The starting design is a helical minibinder of 84 residues, modelled with its second and fourth helices lying against the 30S ribosomal protein S24e of Halobacteria.

Target sequence: MTSDIKTDLTELTKNQKGVLKVLADADGETLTGPEVRERLREDYGIDLTMRGMNGVIRRNSNYPRHMVEIKLFEPREDNVDFRHAKHRLKPEYIDTVREQLQ

Starting design: GIEEVIEEIREYKPDEEVLDIIRNGLGDAKVIKTNPNALLYFLEIAKDVYLIIEYIGKKDPKKGERIKKLLDEYIEEKIKEINQ

Predicted structure:
């Protein structure tokens, strides 16, 4: 609903910025919620609980959903995995995140 | 409503993380009418819950149909609330 590449990410919360930076560091790869939380702690010193992580993406937040893909269920030929939510920064926004959230 | 759907999904052992996301994404928050970001999230989560229900229905068609009916009714009510 915001414009594709002109979203101003600098007004996001510290924790929201951290999540986007972790997803950009993953360079378009998918991470589970626990993987995001571990990288937040290791790389950015941000220590979130499971509910804290879910709070970053909660319905009422300004988390930029048009830039991030979330999947609760992955129907694959050899496995079915909906144990954890999976997060991915869409590749067309990686440079935007890296540029704005150095 | 949505809690009944969540309890049926819980049988398949997702982490509480996933159930919490479903509850928040599809919950009773009144903000959907005025917040496009909340509406987008609602629709994205609803899509994935329908995919989960399809998976359940492949293994147990009667249960899949029951859960789908519950979710359909919930979604229809929420859409009516949004359009009022």
């Amino acid at each position: 609903m915001t414009s594709d590449i002109k979203t101003d990410l600098t007004e996001l919360t510290k924790n929201q910025k951290g999540v986007l930076k972790v997803l950009a560091d993953a360079d378009g790869e998918t991470l589970t919620g626990p993987e995001v939380r571990e990288r937040l702690r290791e790389d950015y010193g941000i220590d979130l609980t499971m509910r804290g992580m879910n709070g970053v993406i909660r319905r009422n937040s300004n988390y930029p959903r048009h830039m991030v893909e979330i999947k609760l269920f992955e129907p694959r030929e050899d496995n079915v995995d909906f144990r954890h939510a999976k997060h991915r920064l869409k590749p067309e926004y990686i440079d935007t995140v890296r540029e704005q959230l150095q | 409503g949505i809690e009944e759907v969540i309890e049926e999904i819980r049988e398949y052992k997702p982490d509480e993380e996933v159930l919490d996301i479903i509850r928040n994404g599809l919950g009773d928050a009144k903000v959907i009418k005025t917040n496009p970001n909340a509406l987008l999230y609602f629709l994205e989560i609803a899509k994935d819950v329908y995919l989960i229900i399809e998976y359940i229905g492949k293994k147990d068609p009667k249960k899949g149909e029951r859960i789908k009916k519950l979710l359909d009714e919930y979604i229809e009510e929420k859409i009516k609330e949004i359009n009022q």

Helix 2 runs past target Met50, Asn54, Ile57 and Arg59, helix 4 covers target Leu72 and Phe73, and the end of helix 1 meets target Phe82. All structures and outcomes here are computed, with nothing measured. Mutations are always in the binder, and each variant is compared with the parent sequence, the best design so far.

How does a variant fare with glutamate in place of Asn24, valine in place of Pro36 and arginine in place of Tyr55? Asn24 meets target Arg58 and Arg59, Pro36 has no stable partner, and Tyr55 rests on target Phe73, Val80 and Phe82. It probably underperforms the parent sequence. The new arginine hydrogen-bonds to the backbone of target Pro75 and Glu77 but leaves Phe82, so lost aromatic packing may contribute.

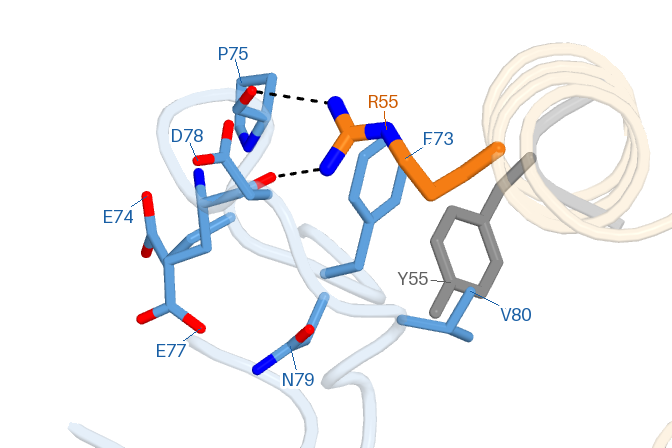
Arginine (orange) in place of Tyr55 (gray), with target Phe73, Pro75, Glu77 and Val80 in blue. Only one of the repeated predictions is pictured each time, with dashes for its possible hydrogen bonds; the text counts only contacts that most of the models share.

Does binding improve with phenylalanine in place of Glu16, glutamate in place of Gly25 and tyrosine in place of Asp48? The first two positions graze target Met50 and Arg59, while Asp48 hydrogen-bonds to the backbone of target Leu72. No, predicted binding worsens. The phenylalanine lies on target Met50, the glutamate bonds to Arg59, and the tyrosine bonds to the Ile70 backbone instead. Giving up the Leu72 bond may outweigh these gains.

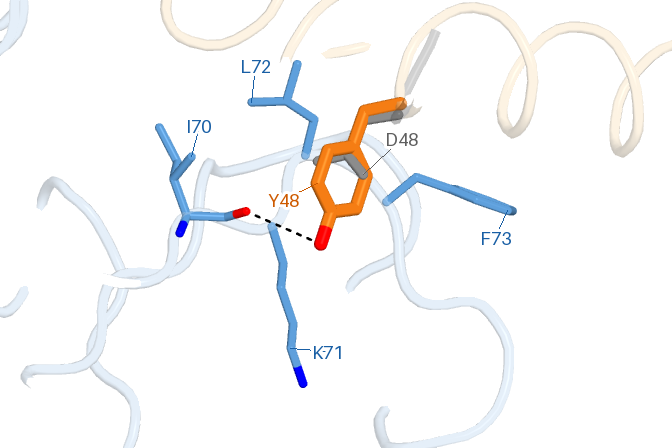
Tyrosine in place of Asp48, beside target Ile70, Lys71 and Leu72.

Is binding better with lysine in place of Ile52, which sits on helix 4 against target Phe73? No, it is predicted to be worse. Lysine reaches target Phe73, Val80 and Phe82, while binder Tyr12 and Glu17 lose target Phe82 and His84, respectively. A charge probably sits poorly among these nonpolar side chains.

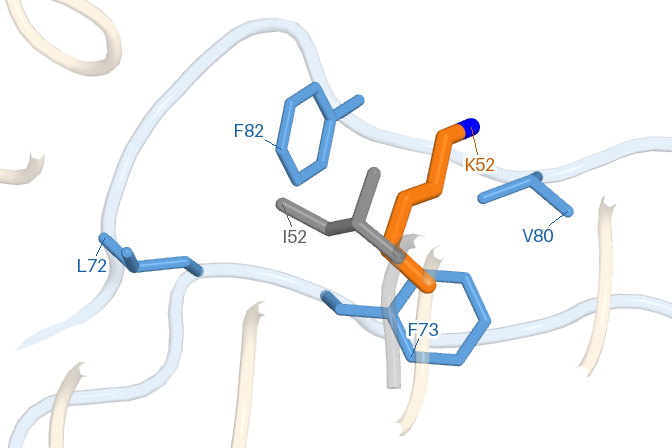
Lysine in place of Ile52, near target Phe73, Val80 and Phe82.

Briefly, what do methionine in place of Leu26, isoleucine in place of Gly27 and methionine in place of Tyr55 do to binding? Leu26 and Gly27 skim target Arg59, and Tyr55 covers the target's Phe73 patch. They impair it in the model. Neither helix 2 replacement holds a contact, and binder Met55 keeps target Phe73 and Val80 but loses Phe82. The missing ring is again a suspect.

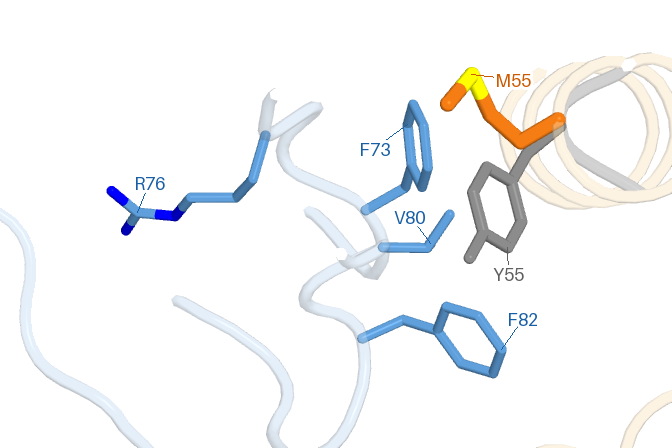
Methionine in place of Tyr55, with target Phe73, Val80 and Phe82.

Does binding go down with glycine in place of Val18, a helix 2 residue resting on target His84? Yes, predicted binding falls steeply, and no reliable bound arrangement emerges. Glycine removes the side chain and tends to loosen helices, either of which could be responsible.

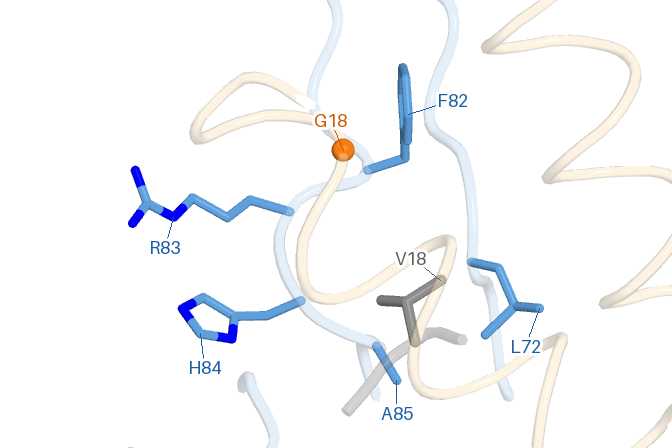
Glycine in place of Val18, overlaid on the parent's pose near target Leu72, Phe82 and His84.

Would a variant with asparagine in place of Asp20 outcompete the parent sequence? On helix 2, Asp20 forms a salt bridge with target Arg51 and a hydrogen bond to Asn54. Plausibly not; they look evenly matched in the model. Asparagine simply leans on target Asn54, suggesting that the salt bridge contributes little.

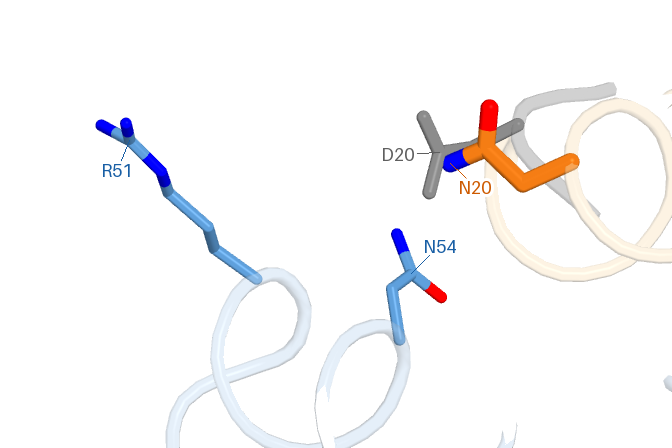
Asparagine in place of Asp20, beside target Arg51 and Asn54.

How does the binder fare with leucine in place of Phe42, arginine in place of Glu44 and phenylalanine in place of Leu51? Along helix 4, Phe42 has no lasting contact, Glu44 brushes target Arg65 and Ile70, and Leu51 meets target Phe73. It probably falls short of the parent sequence. The arginine bonds to the backbone of target Arg65 and Val68 but approaches the positive Lys90. The phenylalanine keeps target Phe73, which binder Ile52 and Tyr55 lose. Repulsion or disturbed packing could be the cause.

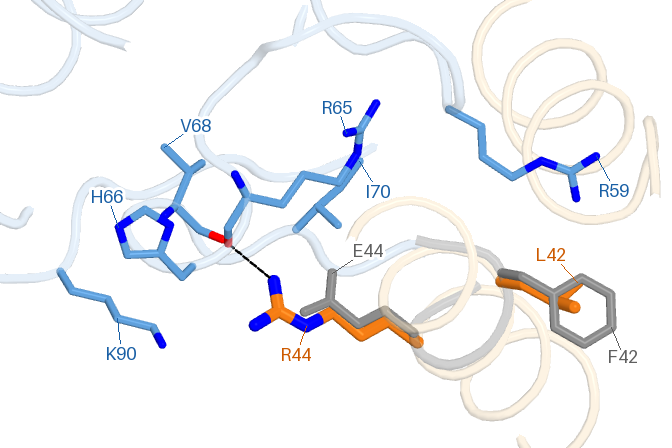
Arginine in place of Glu44 and leucine in place of Phe42, with target Arg59, Arg65, Val68 and Lys90.

Do glycine in place of Ala38, lysine in place of Leu40 and arginine in place of Leu51 improve binding? Ala38 touches target Arg59, Leu40 grazes target Arg65, and Leu51 lies on target Phe73. No, they are expected to weaken it. The first contact fades and the second disappears, though arginine still reaches Phe73. A looser helix 4 or a less hydrophobic position 51 might explain it.

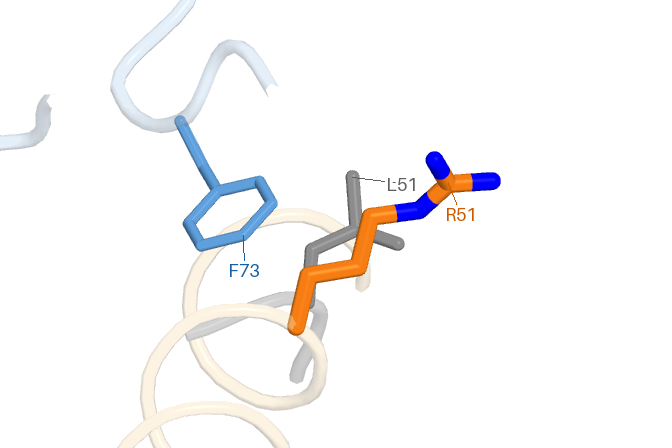
Arginine in place of Leu51, next to target Phe73.

Is binding better, or not, with glutamine in place of Leu26, leucine in place of Asn35 and valine in place of Ile45? Leu26 and the loop residue Asn35 just reach target Arg59, while Ile45 presses on target Leu72. It is predicted to be far worse, with no dependable placement on the target. Valine may leave a gap at Leu72, but the mutations cannot be separated.

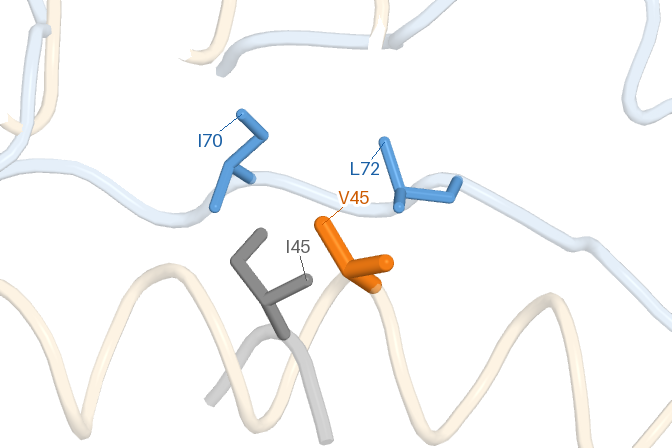
Valine in place of Ile45, superimposed on the parent's pose by target Ile70 and Leu72.

In short, what comes of glutamate in place of Asn35, arginine in place of Phe42 and glutamine in place of Leu51? Asn35 skims target Arg59 and Asn60, Phe42 lacks a steady partner, and Leu51 contacts target Phe73. Predicted binding suffers. Glutamate brushes target Ser61, arginine finds no partner, and glutamine stays on Phe73. These contacts explain little, although losing hydrophobic side chains could affect the fold or the interface.

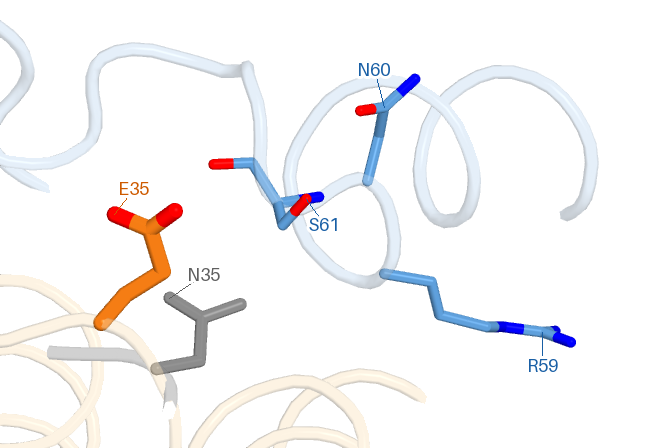
Glutamate in place of Asn35, near target Arg59, Asn60 and Ser61.

Does binding drop when the only mutation is glutamate in place of Gly25, which scarcely reaches target Arg59? No, it stays about level in the model. Glutamate forms salt bridges with target Arg59 and Arg65, perhaps offset by contacts lost at binder Ile21 and Asn37. This suggests that the earlier setback involving this mutation owes more to its companions at positions 16 and 48.

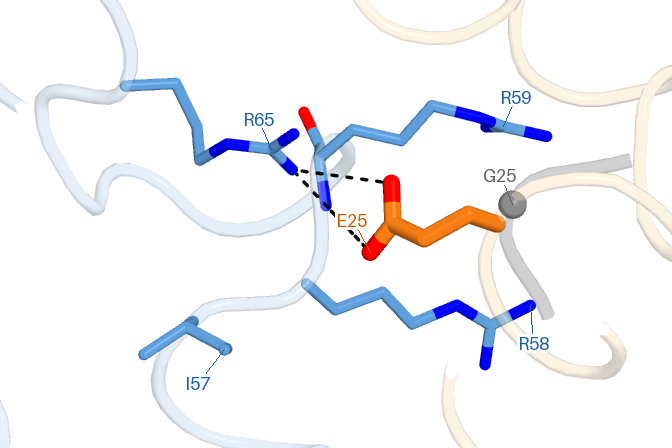
Glutamate in place of Gly25, with target Arg58, Arg59 and Arg65.

Would a variant with tyrosine in place of Asp20, the partner of target Arg51 and Asn54, outcompete the parent sequence? Yes, it is predicted to, and it becomes the new parent. The ring lies against target Asn54 and Arg58, binder Asp15 gains target Met50 and His84, and binder Glu17 shifts from target His84 to His87. Since asparagine here is neutral in effect, the gain likely comes from the ring's packing more than from removing the charge.

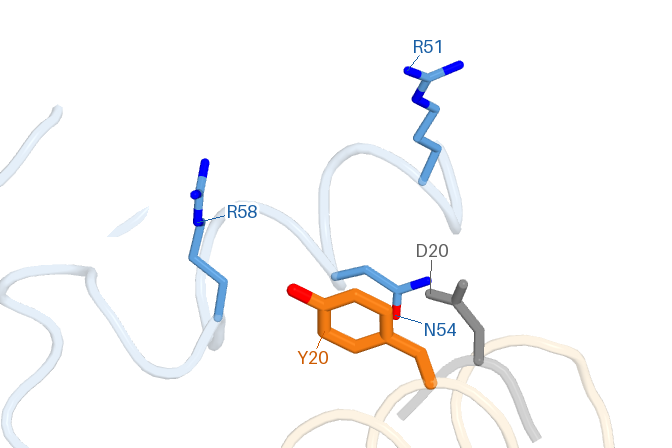
Tyrosine in place of Asp20, beside target Arg51, Asn54 and Arg58.

How does serine in place of Tyr12, the helix 1 contact with target Phe82, affect the binder? It probably underperforms the parent sequence. Serine still touches Phe82, but binder Asp15 loses target Met50 and its bond to His84, and binder Val18 leaves target Leu72. The larger ring may brace this end of the interface.

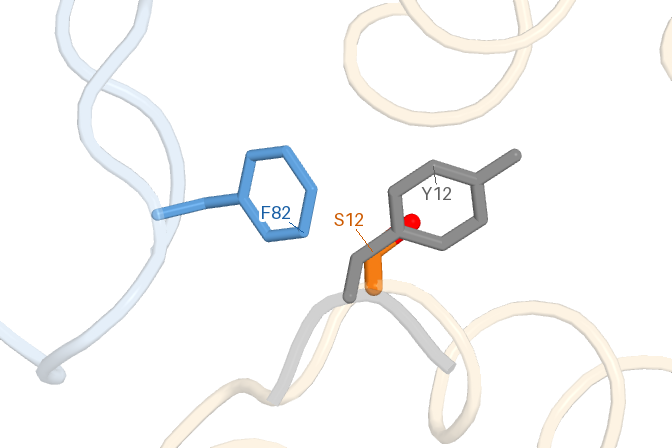
Serine in place of Tyr12, next to target Phe82.

Does binding improve with phenylalanine in place of Ile22, tyrosine in place of Leu51 and methionine in place of Ile52? Together the original residues cover target Leu72, Phe73 and Phe82. No, predicted binding is much worse, and the complex cannot be modelled with confidence. The larger or longer side chains may overcrowd a snug surface.

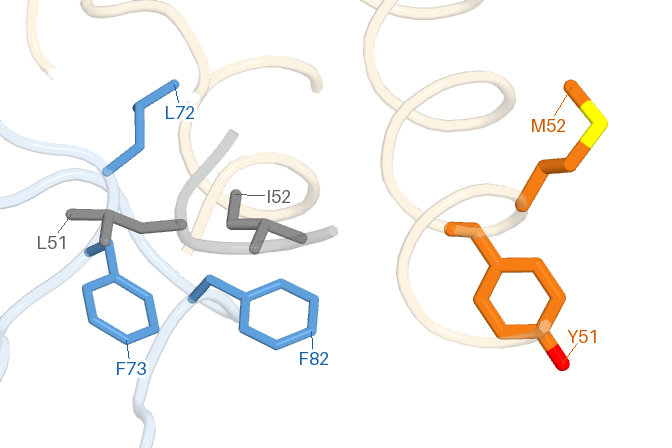
Methionine in place of Ile52 and tyrosine in place of Leu51, overlaid on the parent's pose with target Leu72, Phe73 and Phe82.

Is binding better with histidine in place of Glu17, leucine in place of Val18 and glutamate in place of Asn24? On helix 2, Glu17 meets target Met50, Ala85 and His87, Val18 meets target Leu72, His84 and Ala85, and Asn24 meets target Arg59. Yes, it is predicted to be better, and all three mutations join the parent sequence. Histidine nestles against target Met50, Met53 and Ile57 and hydrogen-bonds to Asn54 and His87. Leucine extends to target Phe82, and glutamate adds a salt bridge with target Arg65. Fuller packing and charge pairing may both help, but no mutation can take sole credit, and the same glutamate also appears in an earlier losing variant.

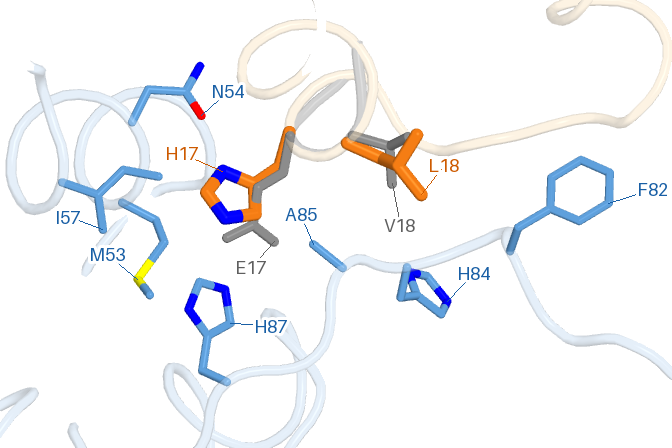
Histidine in place of Glu17 and leucine in place of Val18, among target Met53, Asn54, Ile57, Phe82 and His87.

Briefly, what is the effect of lysine in place of Tyr55, which now rests on target Phe73 and Val80? It impairs predicted binding. Lysine touches the same residues, so the contacts alone give no reason. A flat ring probably covers them better than a flexible chain, consistent with the arginine and methionine variants.

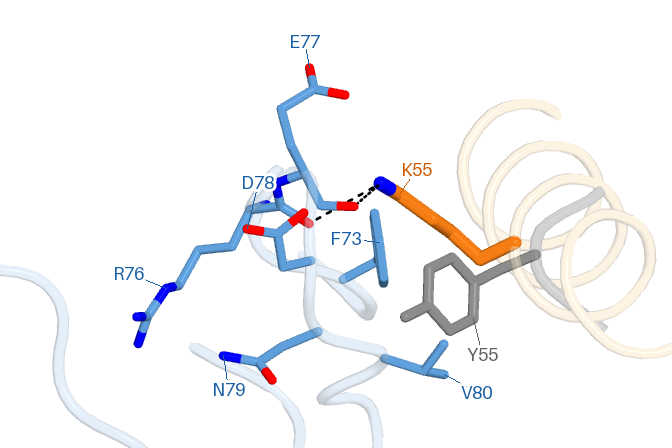
Lysine in place of Tyr55, with target Phe73, Glu77 and Val80.

Does binding go down with glutamate in place of Lys13, glutamate in place of Gly27 and leucine in place of Ile52? Lys13 grazes target Arg83, Gly27 has no stable contact, and Ile52 spans target Phe73 and Phe82. Yes, it is expected to fall. Neither glutamate gains a partner, and leucine keeps only Phe82, hinting that isoleucine's shape matters as well as its hydrophobicity.

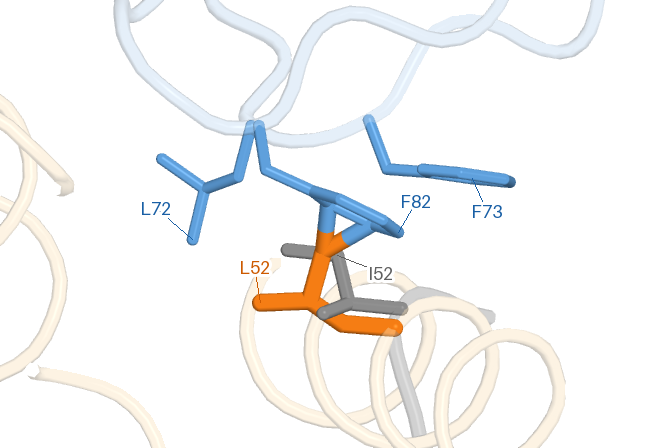
Leucine in place of Ile52, near target Leu72, Phe73 and Phe82.

Would a variant with asparagine in place of Tyr20, aspartate in place of Ile21 and arginine in place of Tyr55 outcompete the parent sequence? Tyr20 now lies on target Asn54 and Ile57, Ile21 on target Ile57, Ile70 and Leu72, and Tyr55 on target Phe73 and Val80. No, it is predicted to lose badly, with no trustworthy pose. Burying a charge at position 21 is a plausible cause, compounded by removing both rings.

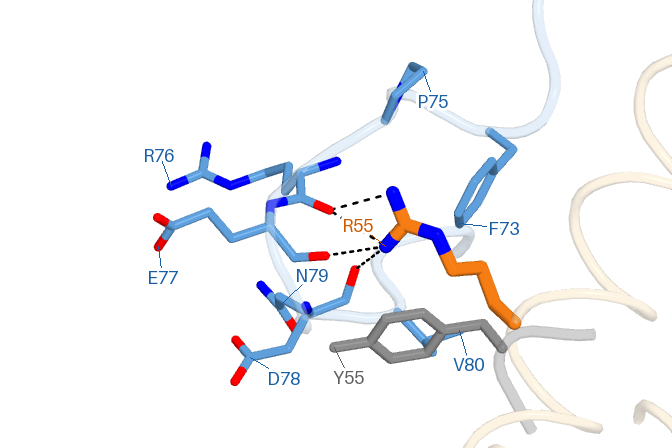
Arginine in place of Tyr55, beside target Phe73, Pro75 and Val80.

How does the binder fare with histidine in place of Asp15, glutamine in place of Val31 and phenylalanine in place of Leu51? The loop residue Asp15 touches target Met50 and bonds to Arg83 and His84, Val31 on helix 3 meets target Arg59, and Leu51 meets target Phe73. It probably trails the parent sequence. Glutamine gains a bond to target Asn60 and phenylalanine reaches Pro75, but histidine drops the His84 bond. Binder Glu24 also loses its salt bridge, and binder Lys47 nears target Lys71, changes that may outweigh the additions.

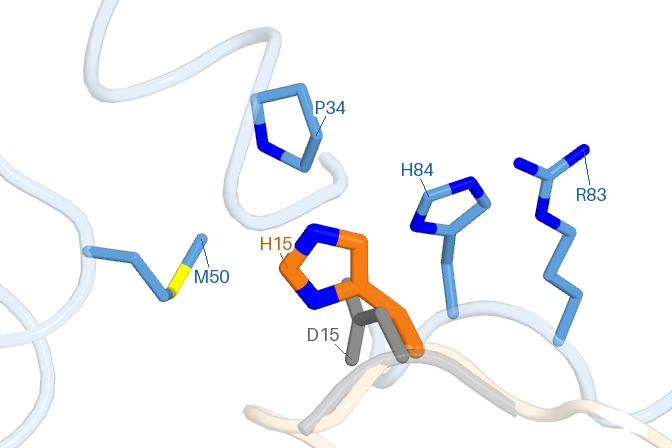
Histidine in place of Asp15, with target Met50, Arg83 and His84.

The best design overall carries His17, Leu18, Tyr20 and Glu24, and is predicted to bind better than the start, with a confidently modelled interface.

Final design: GIEEVIEEIREYKPDEHLLYIIREGLGDAKVIKTNPNALLYFLEIAKDVYLIIEYIGKKDPKKGERIKKLLDEYIEEKIKEINQ

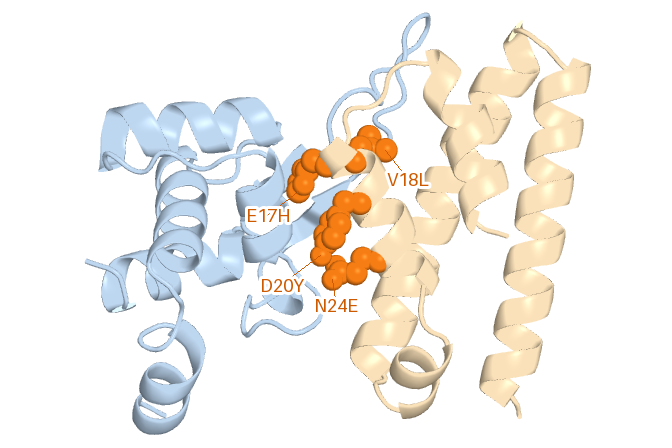
The final complex, with the target pale blue, the binder pale orange and the side chains that differ from the start as orange spheres.

The predictions favor a binder that covers the target's nonpolar Ile57, Ile70, Leu72, Phe73, Val80 and Phe82 with closely fitting side chains. In the binder, that means aliphatic Leu18, Ile21, Ile22, Ile45, Leu51 and Ile52, flanked by aromatic Tyr12, Tyr20 and Tyr55. Single mutations give the clearest support for rings at 12, 20 and 55, a side chain at 18 and a nonpolar residue at 52.

Around this surface, on less direct evidence, they favor polar partners: binder Asp15 for target His84, binder His17 for target Asn54 and His87, binder Glu24 for target Arg59 and Arg65, and binder Asp48 for the backbone of target Leu72. They disfavor charges on the nonpolar face, glycine at 18, and probably extra bulk around target Leu72 and Phe73. An added salt bridge or hydrogen bond does not by itself ensure better predicted binding.